User: Which surface of the target does this 72-residue minibinder cover? The target is the putative L-lactate dehydrogenase operon regulatory protein from Acinetobacter, possibly just one domain.

Target: MQEARTILEEGSAWYAAQRATKEDLALIRKYYDQISYFQSLGDDEQASLADAKFHLAIAEASHNLVLIQMMRGVFDLLQFNVLLGRRKVYSETHRFDQLHDQHFRVMDAIERHDPDAARDAVCGHIEFVVQQVRMIDEEEARRQRASRLNRI

Starting binder: QSITDEQMREFLRLLRNLLRLAERFARENGGDPELRALAEALREDLREFEEAYRNGDTEAFVRLMRQWGYPS

In silico complex, binder last:
């Protein structure tokens, strides 16, 4: 499930680190800042949308037409999830701080024009997200089983 | 709050469109191995979603959506 995002986002970051203009970097930083801004307001939906825009801005900074078009399609799917009000990975303050530190490392590597660091930072970020989603799904499954066993 | 049948069909439509785009790009770029791998990954994802939808398994469909990605 995450393989497609890994292929696209690692490639996008690698090319973005080489090709981002000053305007591209400003946009990436803008959406990075918006994630924490909306999180601080408790607006999880807008924070999630800003997160998706952050990743899309990196793909656009790659100036690779294939990666840009593919990531626009991925953005539509992620935006759809936000509109459905799907589970928020940001529910714990500690988890948000870790995720946002990872966003910073990706952005910083791109701003430093270090393609290998940018790709590696994205790889680590996606691996962390996969683990968090898995843990959330497992916890929900356990609660649902316990709830069914306790119903009389 | 349950996902509706219409919402599942719309998600499937978006995913099918993404797959078609990936397949087109793979063909247009000389069968680039990374683009073929991307198309294959998307095809597997679509198969899983279509199976959940066909079986009326809305819980599986939602689980697959969560695994596909929260904004992160």
């Amino acid at each position: 499930m995450q393989e497609a995002r890994t292929i696209l986002e690692e490639g996008s970051a690698w090319y973005a680190a080489q090709r981002a203009t000053k305007e591209d970097l400003a946009l990436i930083r803008k959406y990075y800042d918006q994630i924490s801004y909306f999180q601080s307001l408790g607006d999880d939906e807008q924070a999630s949308l800003a997160d998706a825009k952050f990743h899309l801005a990196i793909a656009e900074a790659s100036h690779n037409l294939v990666l840009i078009q593919m990531m626009r399609g991925v953005f539509d799917l992620l935006q759809f999830n936000v509109l459905l009000g799907r589970r928020k990975v940001y529910s714990e303050t500690h988890r948000f701080d870790q995720l946002h530190d990872q966003h910073f490392r990706v952005m910083d590597a791109i701003e430093r024009h270090d393609p290998d660091a940018a790709r590696d930072a994205v790889c680590g970020h996606i691996e962390f997200v996969v683990q968090q989603v898995r843990m959330i799904d497992e916890e929900e499954a356990r609660r649902q089983r316990a709830s069914r066993l306790n119903r009389i | 709050q349950s996902i509706t049948d219409e919402q599942m069909r719309e998600f499937l439509r978006l995913l099918r469109n993404l797959l078609r785009l990936a397949e087109r790009f793979a063909r247009e770029n000389g069968g680039d191995p990374e683009l073929r791998a991307l198309a294959e990954a998307l095809r597997e994802d679509l198969r899983e979603f279509e199976e959940a939808y066909r079986n009326g398994d809305t819980e599986a469909f939602v689980r697959l959506m969560r695994q596909w990605g929260y904004p992160s």

Advisor: Its three helices lie mainly over the target's N-terminal helix and the stretch from Val66 to Leu84, while its tail reaches target His55, His103 and His125. All structures and binding outcomes here are computed, not measured. Each mutant is compared with the parent, the best design so far.

User: Does L15F/L18F/A37E improve or spoil binding? Binder Leu15 touches target Leu77, Leu18 meets target Met70 and Gly73, and Ala37 grazes target Ile7.

Advisor: It is predicted to spoil it, so the parent stays. Phe15 keeps its contact, Phe18 adds target Val74 and Leu77, and Glu37 lies near target Glu3. Charge repulsion or aromatic bulk could be responsible.

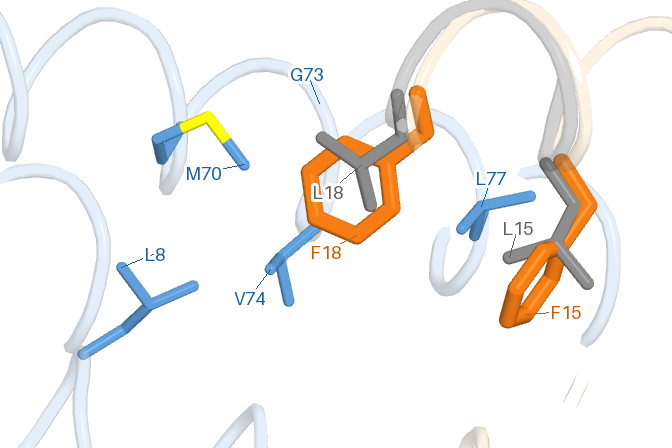
L18F and L15F, old side chains gray and new ones orange, with target Met70, Val74 and Leu77 in blue. Dashes in these pictures mark polar contacts in a single prediction; only those that persist from model to model count as bonds in the text.

User: Would you expect L18R/F25H/R63I to help engagement? Binder Leu18 and Phe25, in helix 1, both touch target Met70, while Arg63 skims target Asp137.

Advisor: No, it is expected to hinder engagement severely. No reliable binding arrangement emerges, so contacts cannot explain it, though polar groups plausibly suit this greasy patch poorly.

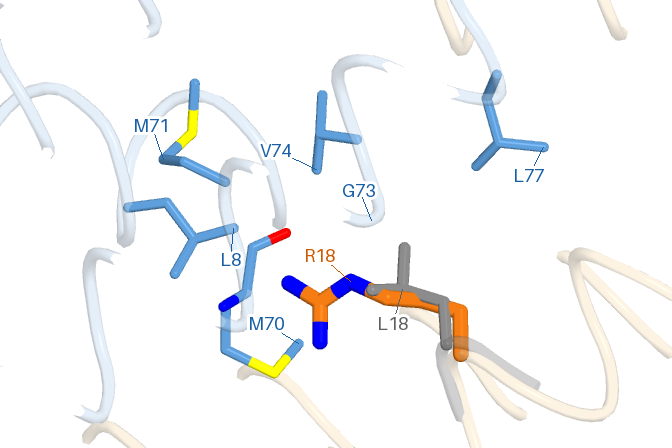
L18R laid onto the parent's pose, beside target Met70, Val74 and Leu77.

User: Is L42K/R66K/Q67M favourable? Binder Leu42 touches target Ala4, Arg66 pairs with target Asp137 and Glu140, and Gln67 has a backbone hydrogen bond with target Gln2.

Advisor: No, the prediction is strongly unfavourable. The binder sits differently, with Lys42 forming a salt bridge to target Asp76 and the other new residues finding no lasting partner. Charging a nonpolar contact may displace it, but no edit is isolated.

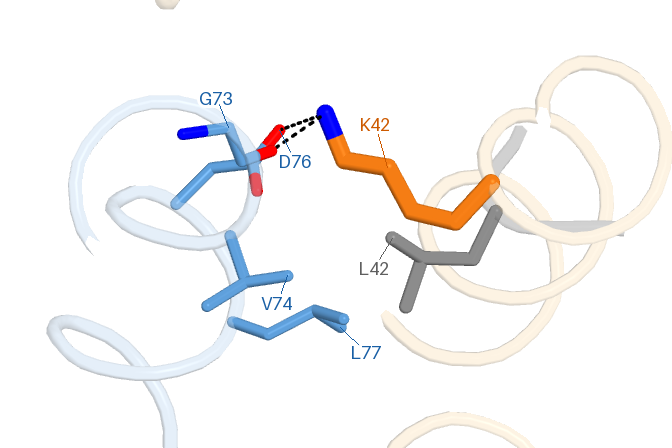
L42K near target Gly73, Asp76 and Leu77, with the parent laid onto the new pose.

User: Would M65L make a stronger or weaker candidate? Binder Met65, in helix 3, rests on target Phe80 and Leu84.

Advisor: Neither; it is modelled as equivalent. Leu65 instead touches target Asn81 and makes a backbone hydrogen bond with it, apparently an even trade.

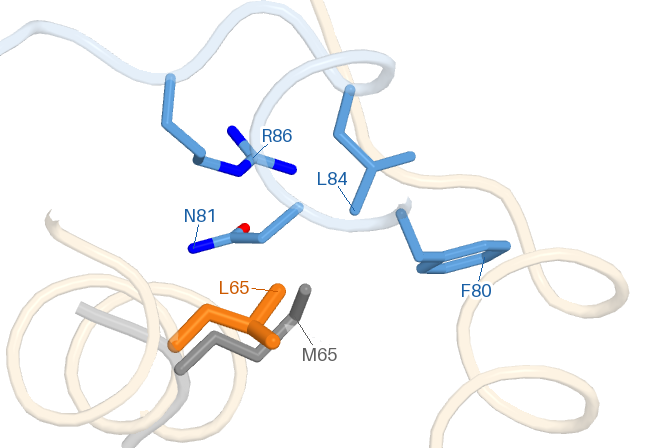
M65L beside target Phe80, Asn81 and Leu84.

User: Does M65W, at that same contact with target Phe80 and Leu84, improve or spoil binding?

Advisor: It spoils predicted binding. Trp65 keeps both partners and hydrogen-bonds to target Asn81, but binder Val62 loses target Arg86. Since leucine is tolerated, the large ring may be too bulky.

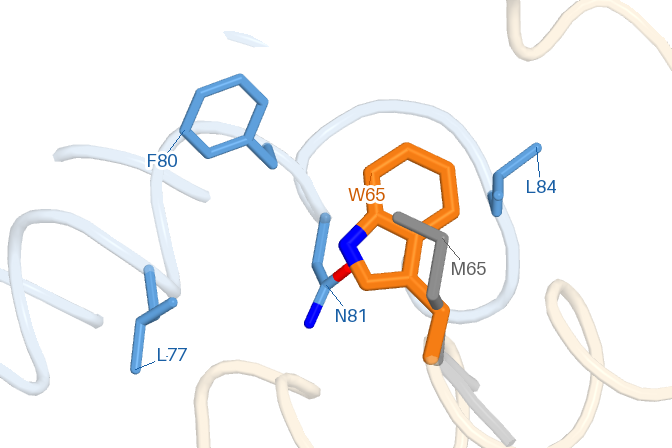
M65W among target Leu77, Phe80, Asn81 and Leu84.

User: Should R66Q help engagement? Binder Arg66 forms salt bridges from helix 3 to target Asp137 and Glu140.

Advisor: No, modelled engagement seems unaffected. Gln66 gives up those bridges and leans on target Arg86, suggesting they contribute little overall.

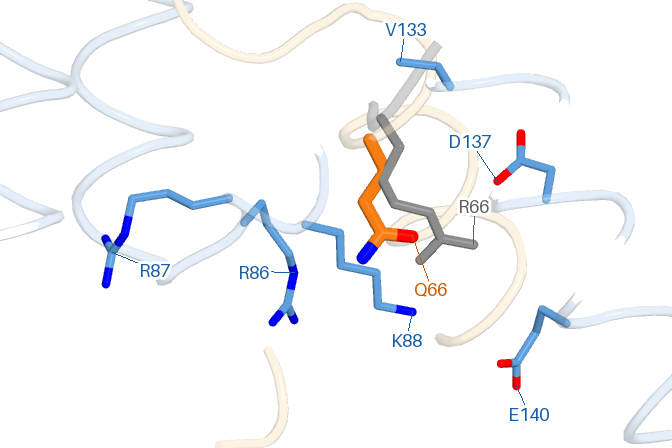
R66Q with target Arg86, Asp137 and Glu140.

User: Is A37R a favourable change? Binder Ala37, in helix 2, hardly reaches target Ile7.

Advisor: Yes, it is predicted to be favourable, and this mutant becomes the parent. Arg37 lies against target Ile7 and forms a salt bridge with target Glu3. Complementary charge probably helps, consistent with the poorer mutant that carries glutamate here.

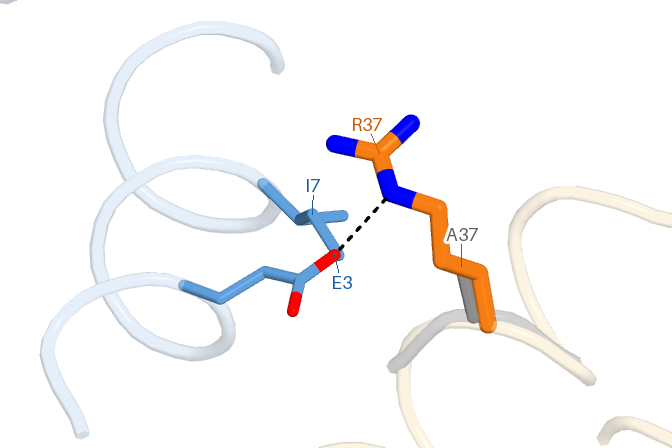
A37R beside target Glu3 and Ile7.

User: Would Y70G be stronger or weaker? Tyr70, in the binder's tail, contacts target Arg86, Lys88, Val89 and Val133, with a backbone hydrogen bond to target Arg5.

Advisor: Much weaker, by prediction. Gly70 retains the backbone bond but loses the ring's packing, which likely steadies the tail in this parent.

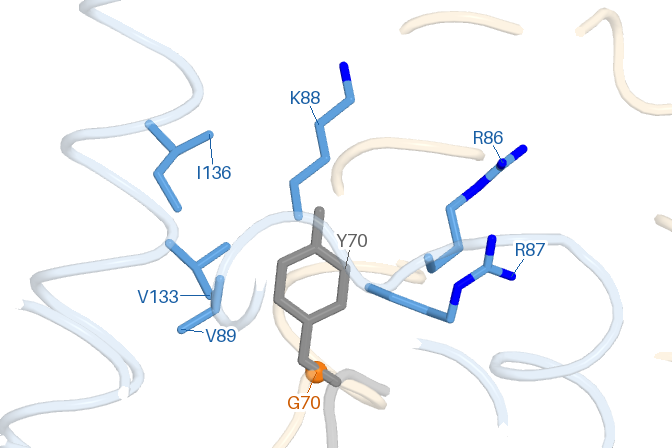
Y70G with target Arg86, Lys88, Val89 and Val133.

User: Does Q67L tend to improve or spoil binding? Binder Gln67 touches target Met1 and has a backbone bond with target Gln2.

Advisor: It seems to do neither in the model, so it is not kept. Leu67 meets target Val133 instead, perhaps offsetting the lost contacts.

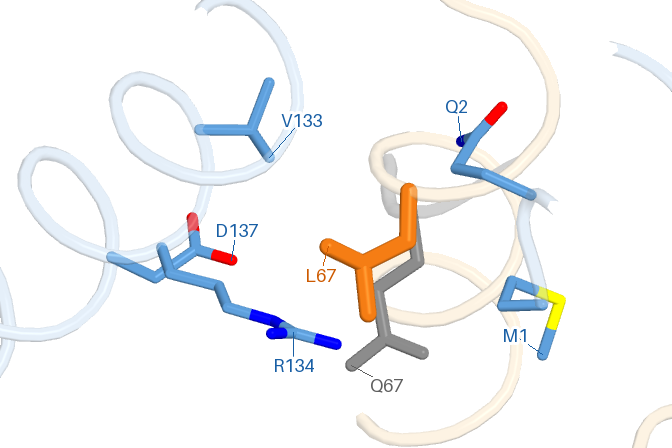
Q67L with target Met1, Gln2 and Val133.

User: Would A41N/F49L/P71R help the binder engage? Its Ala41 touches target Glu3 and Ala4, Phe49 target Met1, and Pro71 target Ser48, Asp51 and Val82.

Advisor: No, computed engagement falls sharply. Arg71 hydrogen-bonds to target Gln39, but Asn41 loses target Ala4 and Leu49 has no stable partner. Poorer helix 2 packing or a rearranged tail could explain it.

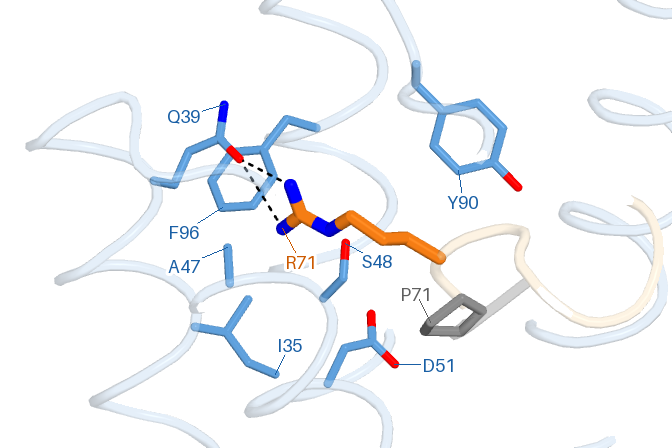
P71R near target Gln39, Ala47, Ser48 and Tyr90.

User: Is S72K favourable? The binder's terminal Ser72 hydrogen-bonds to target Arg5 and, through its backbone, to target Asp51, His103 and His125.

Advisor: No, it is predicted to be unfavourable. Lys72 rests on target Tyr90 with those bonds gone. A long, positive side chain probably fits poorly beside target Arg5.

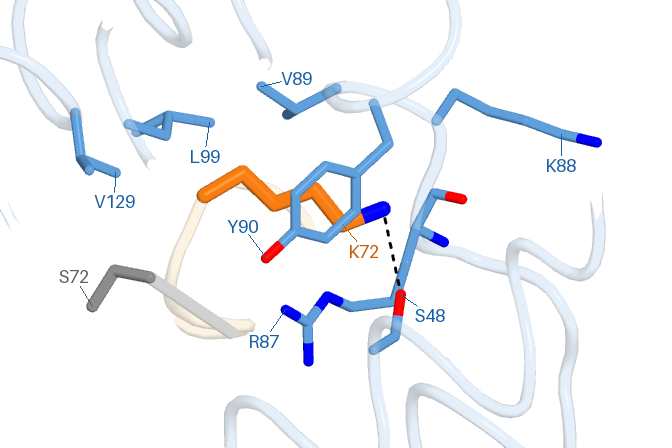
S72K with target Val89, Tyr90 and Val129.

User: Would S72Y, replacing that same hydrogen-bonded serine, be stronger or weaker?

Advisor: Neither; predicted binding is equivalent, and serine stays. Tyr72 preserves those bonds and lies against target His55, His125 and Ile126. The polar network seems to matter more than side-chain size.

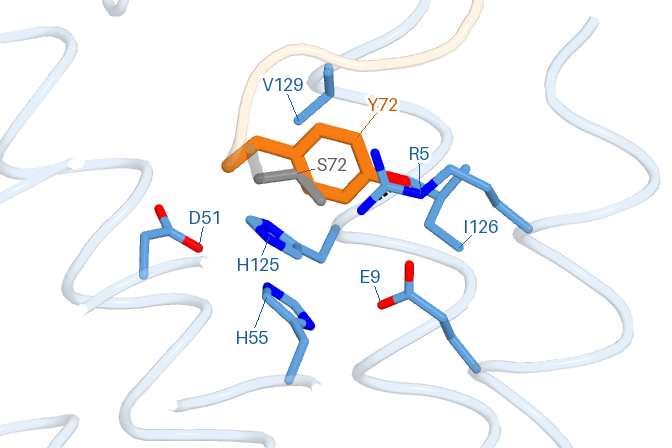
S72Y among target Arg5, His55, His125 and Ile126.

User: Does L38V/Y70G/P71F improve or spoil binding? Binder Leu38 touches target Ala4, Leu8 and Met70, Tyr70 lies by target Val89 and Val133, and Pro71 by target Ser48 and Asp51.

Advisor: It is predicted to spoil it badly. Val38 trades target Met70 for Ile7, Gly70 makes only glancing contact, and Phe71 settles by target Arg5, His55 and Leu78. Y70G alone is very costly in this parent, so it may account for the loss.

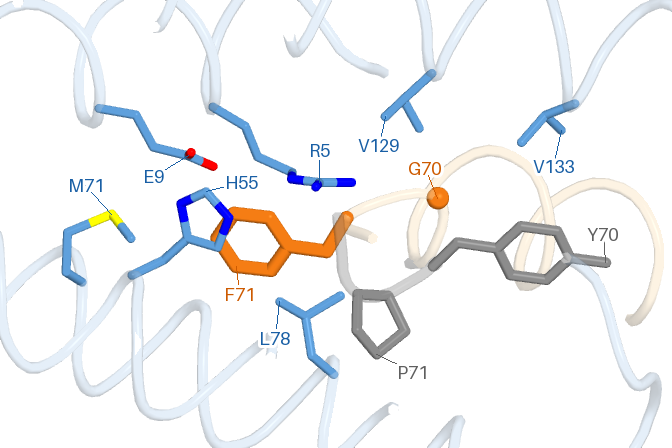
P71F and Y70G with target Arg5, His55, Leu78 and Val133.

User: Would you expect L38V/Q67L/G69L to help? Binder Leu38 touches target Ala4, Leu8 and Met70, Gln67 meets target Met1 and Gln2, and Gly69 has a backbone bond to target Asn81.

Advisor: Yes, it is expected to help, and all three edits enter the parent. Val38 touches target Ile7 and Leu8, and Leu67 target Met1. Leu69 keeps the backbone bond while adding target Leu77, Leu78 and Phe80. Covering that hydrophobic patch is a plausible gain, though G69L is not isolated.

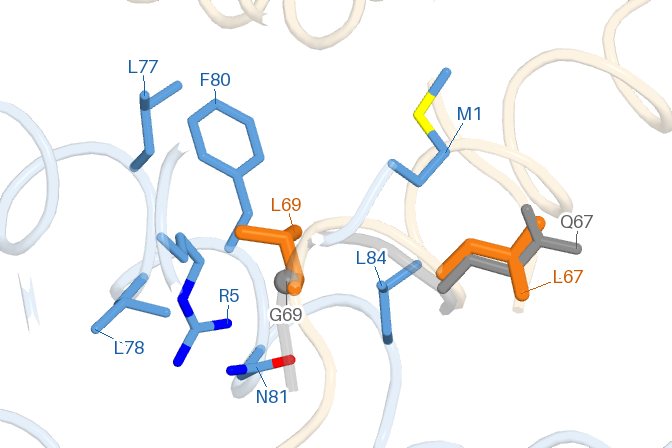
G69L and Q67L with target Met1, Leu77, Leu78 and Phe80.

User: Is L21Y/L69N/P71F favourable? Binder Leu21 touches target Gln69 and Met70, Leu69 covers that hydrophobic patch, and Pro71 now rests on target Arg86 and Tyr90.

Advisor: No, it is modelled as unfavourable. Tyr21 only brushes its partners, Asn69 makes hydrogen bonds but stops packing against target Leu77 and Phe80, and Phe71 makes only backbone bonds. Lost packing at any of these sites could matter.

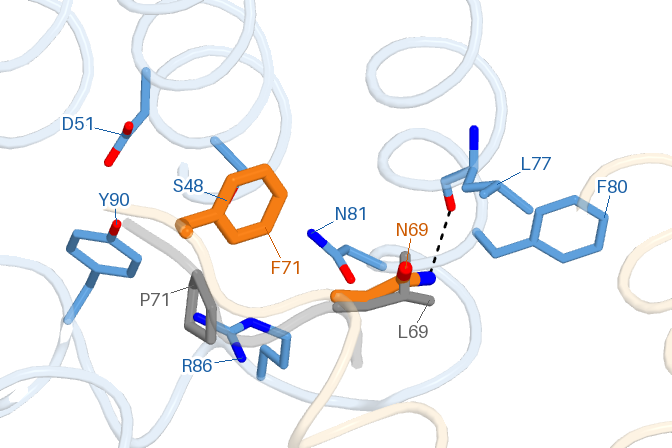
P71F and L69N with target Leu77, Phe80, Arg86 and Tyr90.

User: Would E34D be a stronger or weaker candidate? Binder Glu34, in helix 2, touches target Ile7.

Advisor: Neither, by prediction, so the parent stands. Asp34 keeps both the charge and the contact, so the extra length seems unnecessary.

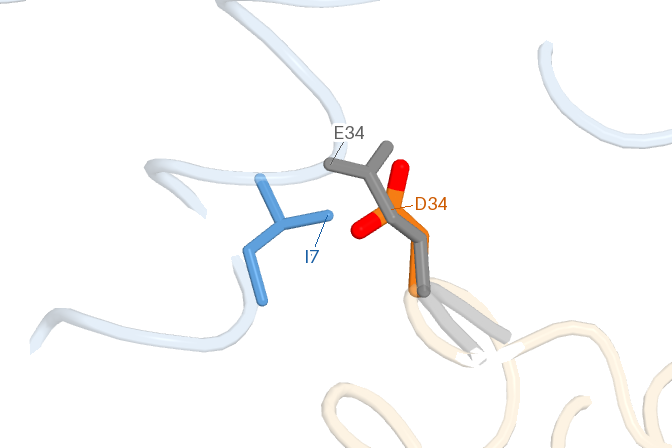
E34D beside target Ile7.

User: Does S72N improve or spoil binding? Binder Ser72 now bonds with target Arg5, Asp51, His55, His103 and His125.

Advisor: It is predicted to do neither. Asn72 exchanges target Asp51 for Glu9 and keeps the other partners, which probably leaves the terminus anchored.

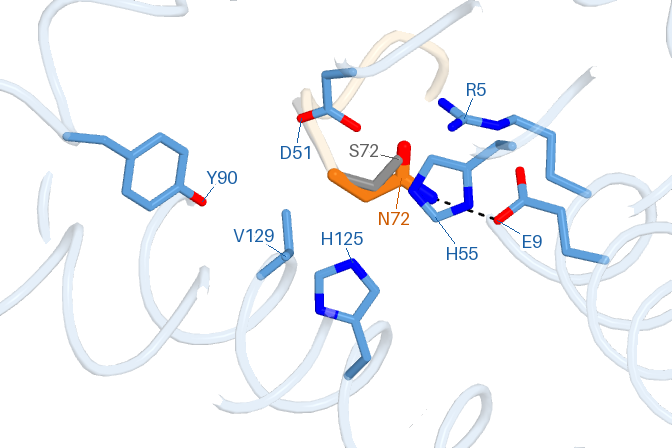
S72N among target Arg5, Glu9, His55 and His125.

User: Would Y70G help this parent engage? Binder Tyr70 now lies against target Gln2, Arg5, Ile126, Val129 and Val130.

Advisor: No, computed engagement seems unaffected, and tyrosine stays. Gly70 merely grazes target Arg5 and Val129, so its contacts do not explain why the earlier large penalty disappears. Perhaps binder Leu69 now holds the tail in place.

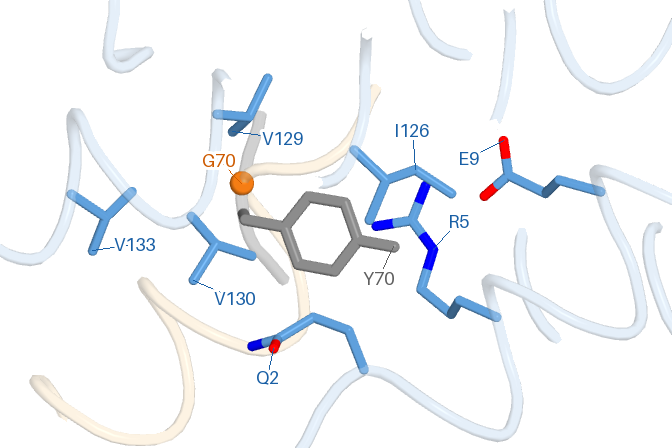
Y70G with target Arg5, Ile126, Val129 and Val130.

User: Which design is best overall, and what does this target want from a binder?

Advisor: The best carries A37R/L38V/Q67L/G69L. It is predicted to bind far better than the start, with a confidently modelled interface.

Final binder: QSITDEQMREFLRLLRNLLRLAERFARENGGDPELRRVAEALREDLREFEEAYRNGDTEAFVRLMRLWLYPS

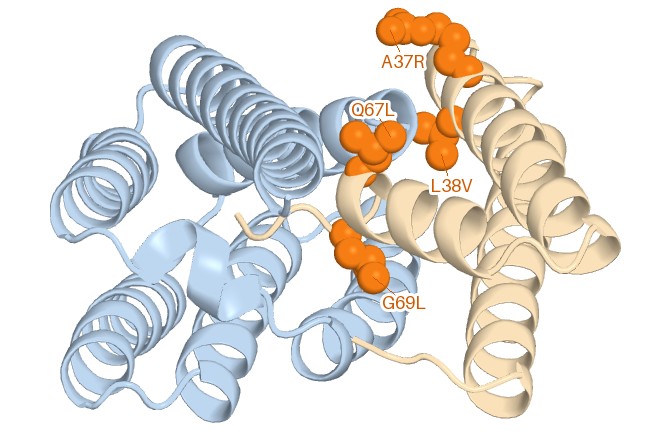
The whole final complex, target pale blue and binder pale orange, with side chains changed from the start as orange spheres.

The predictions favor a hydrophobic face, with binder Phe11, Leu14, Leu15, Leu18, Leu21 and Phe25 covering the target from Val66 to Phe80. In helix 2 they favor arginine at 37, opposite target Glu3, and nonpolar residues at 38 and 42. Binder position 65 suits methionine or leucine over tryptophan, while Trp68 and Leu69 cover the patch around target Leu77.

In the tail, they favor serine, asparagine or tyrosine at 72, all of which keep hydrogen bonds to target Arg5, His103 and His125. Binder Tyr70 is worth retaining, although its importance depends on the parent. Lysine at 72 is best avoided. So are charges at 18 or 42, glutamate at 37 and replacements for Pro71, though that evidence comes only from combined edits.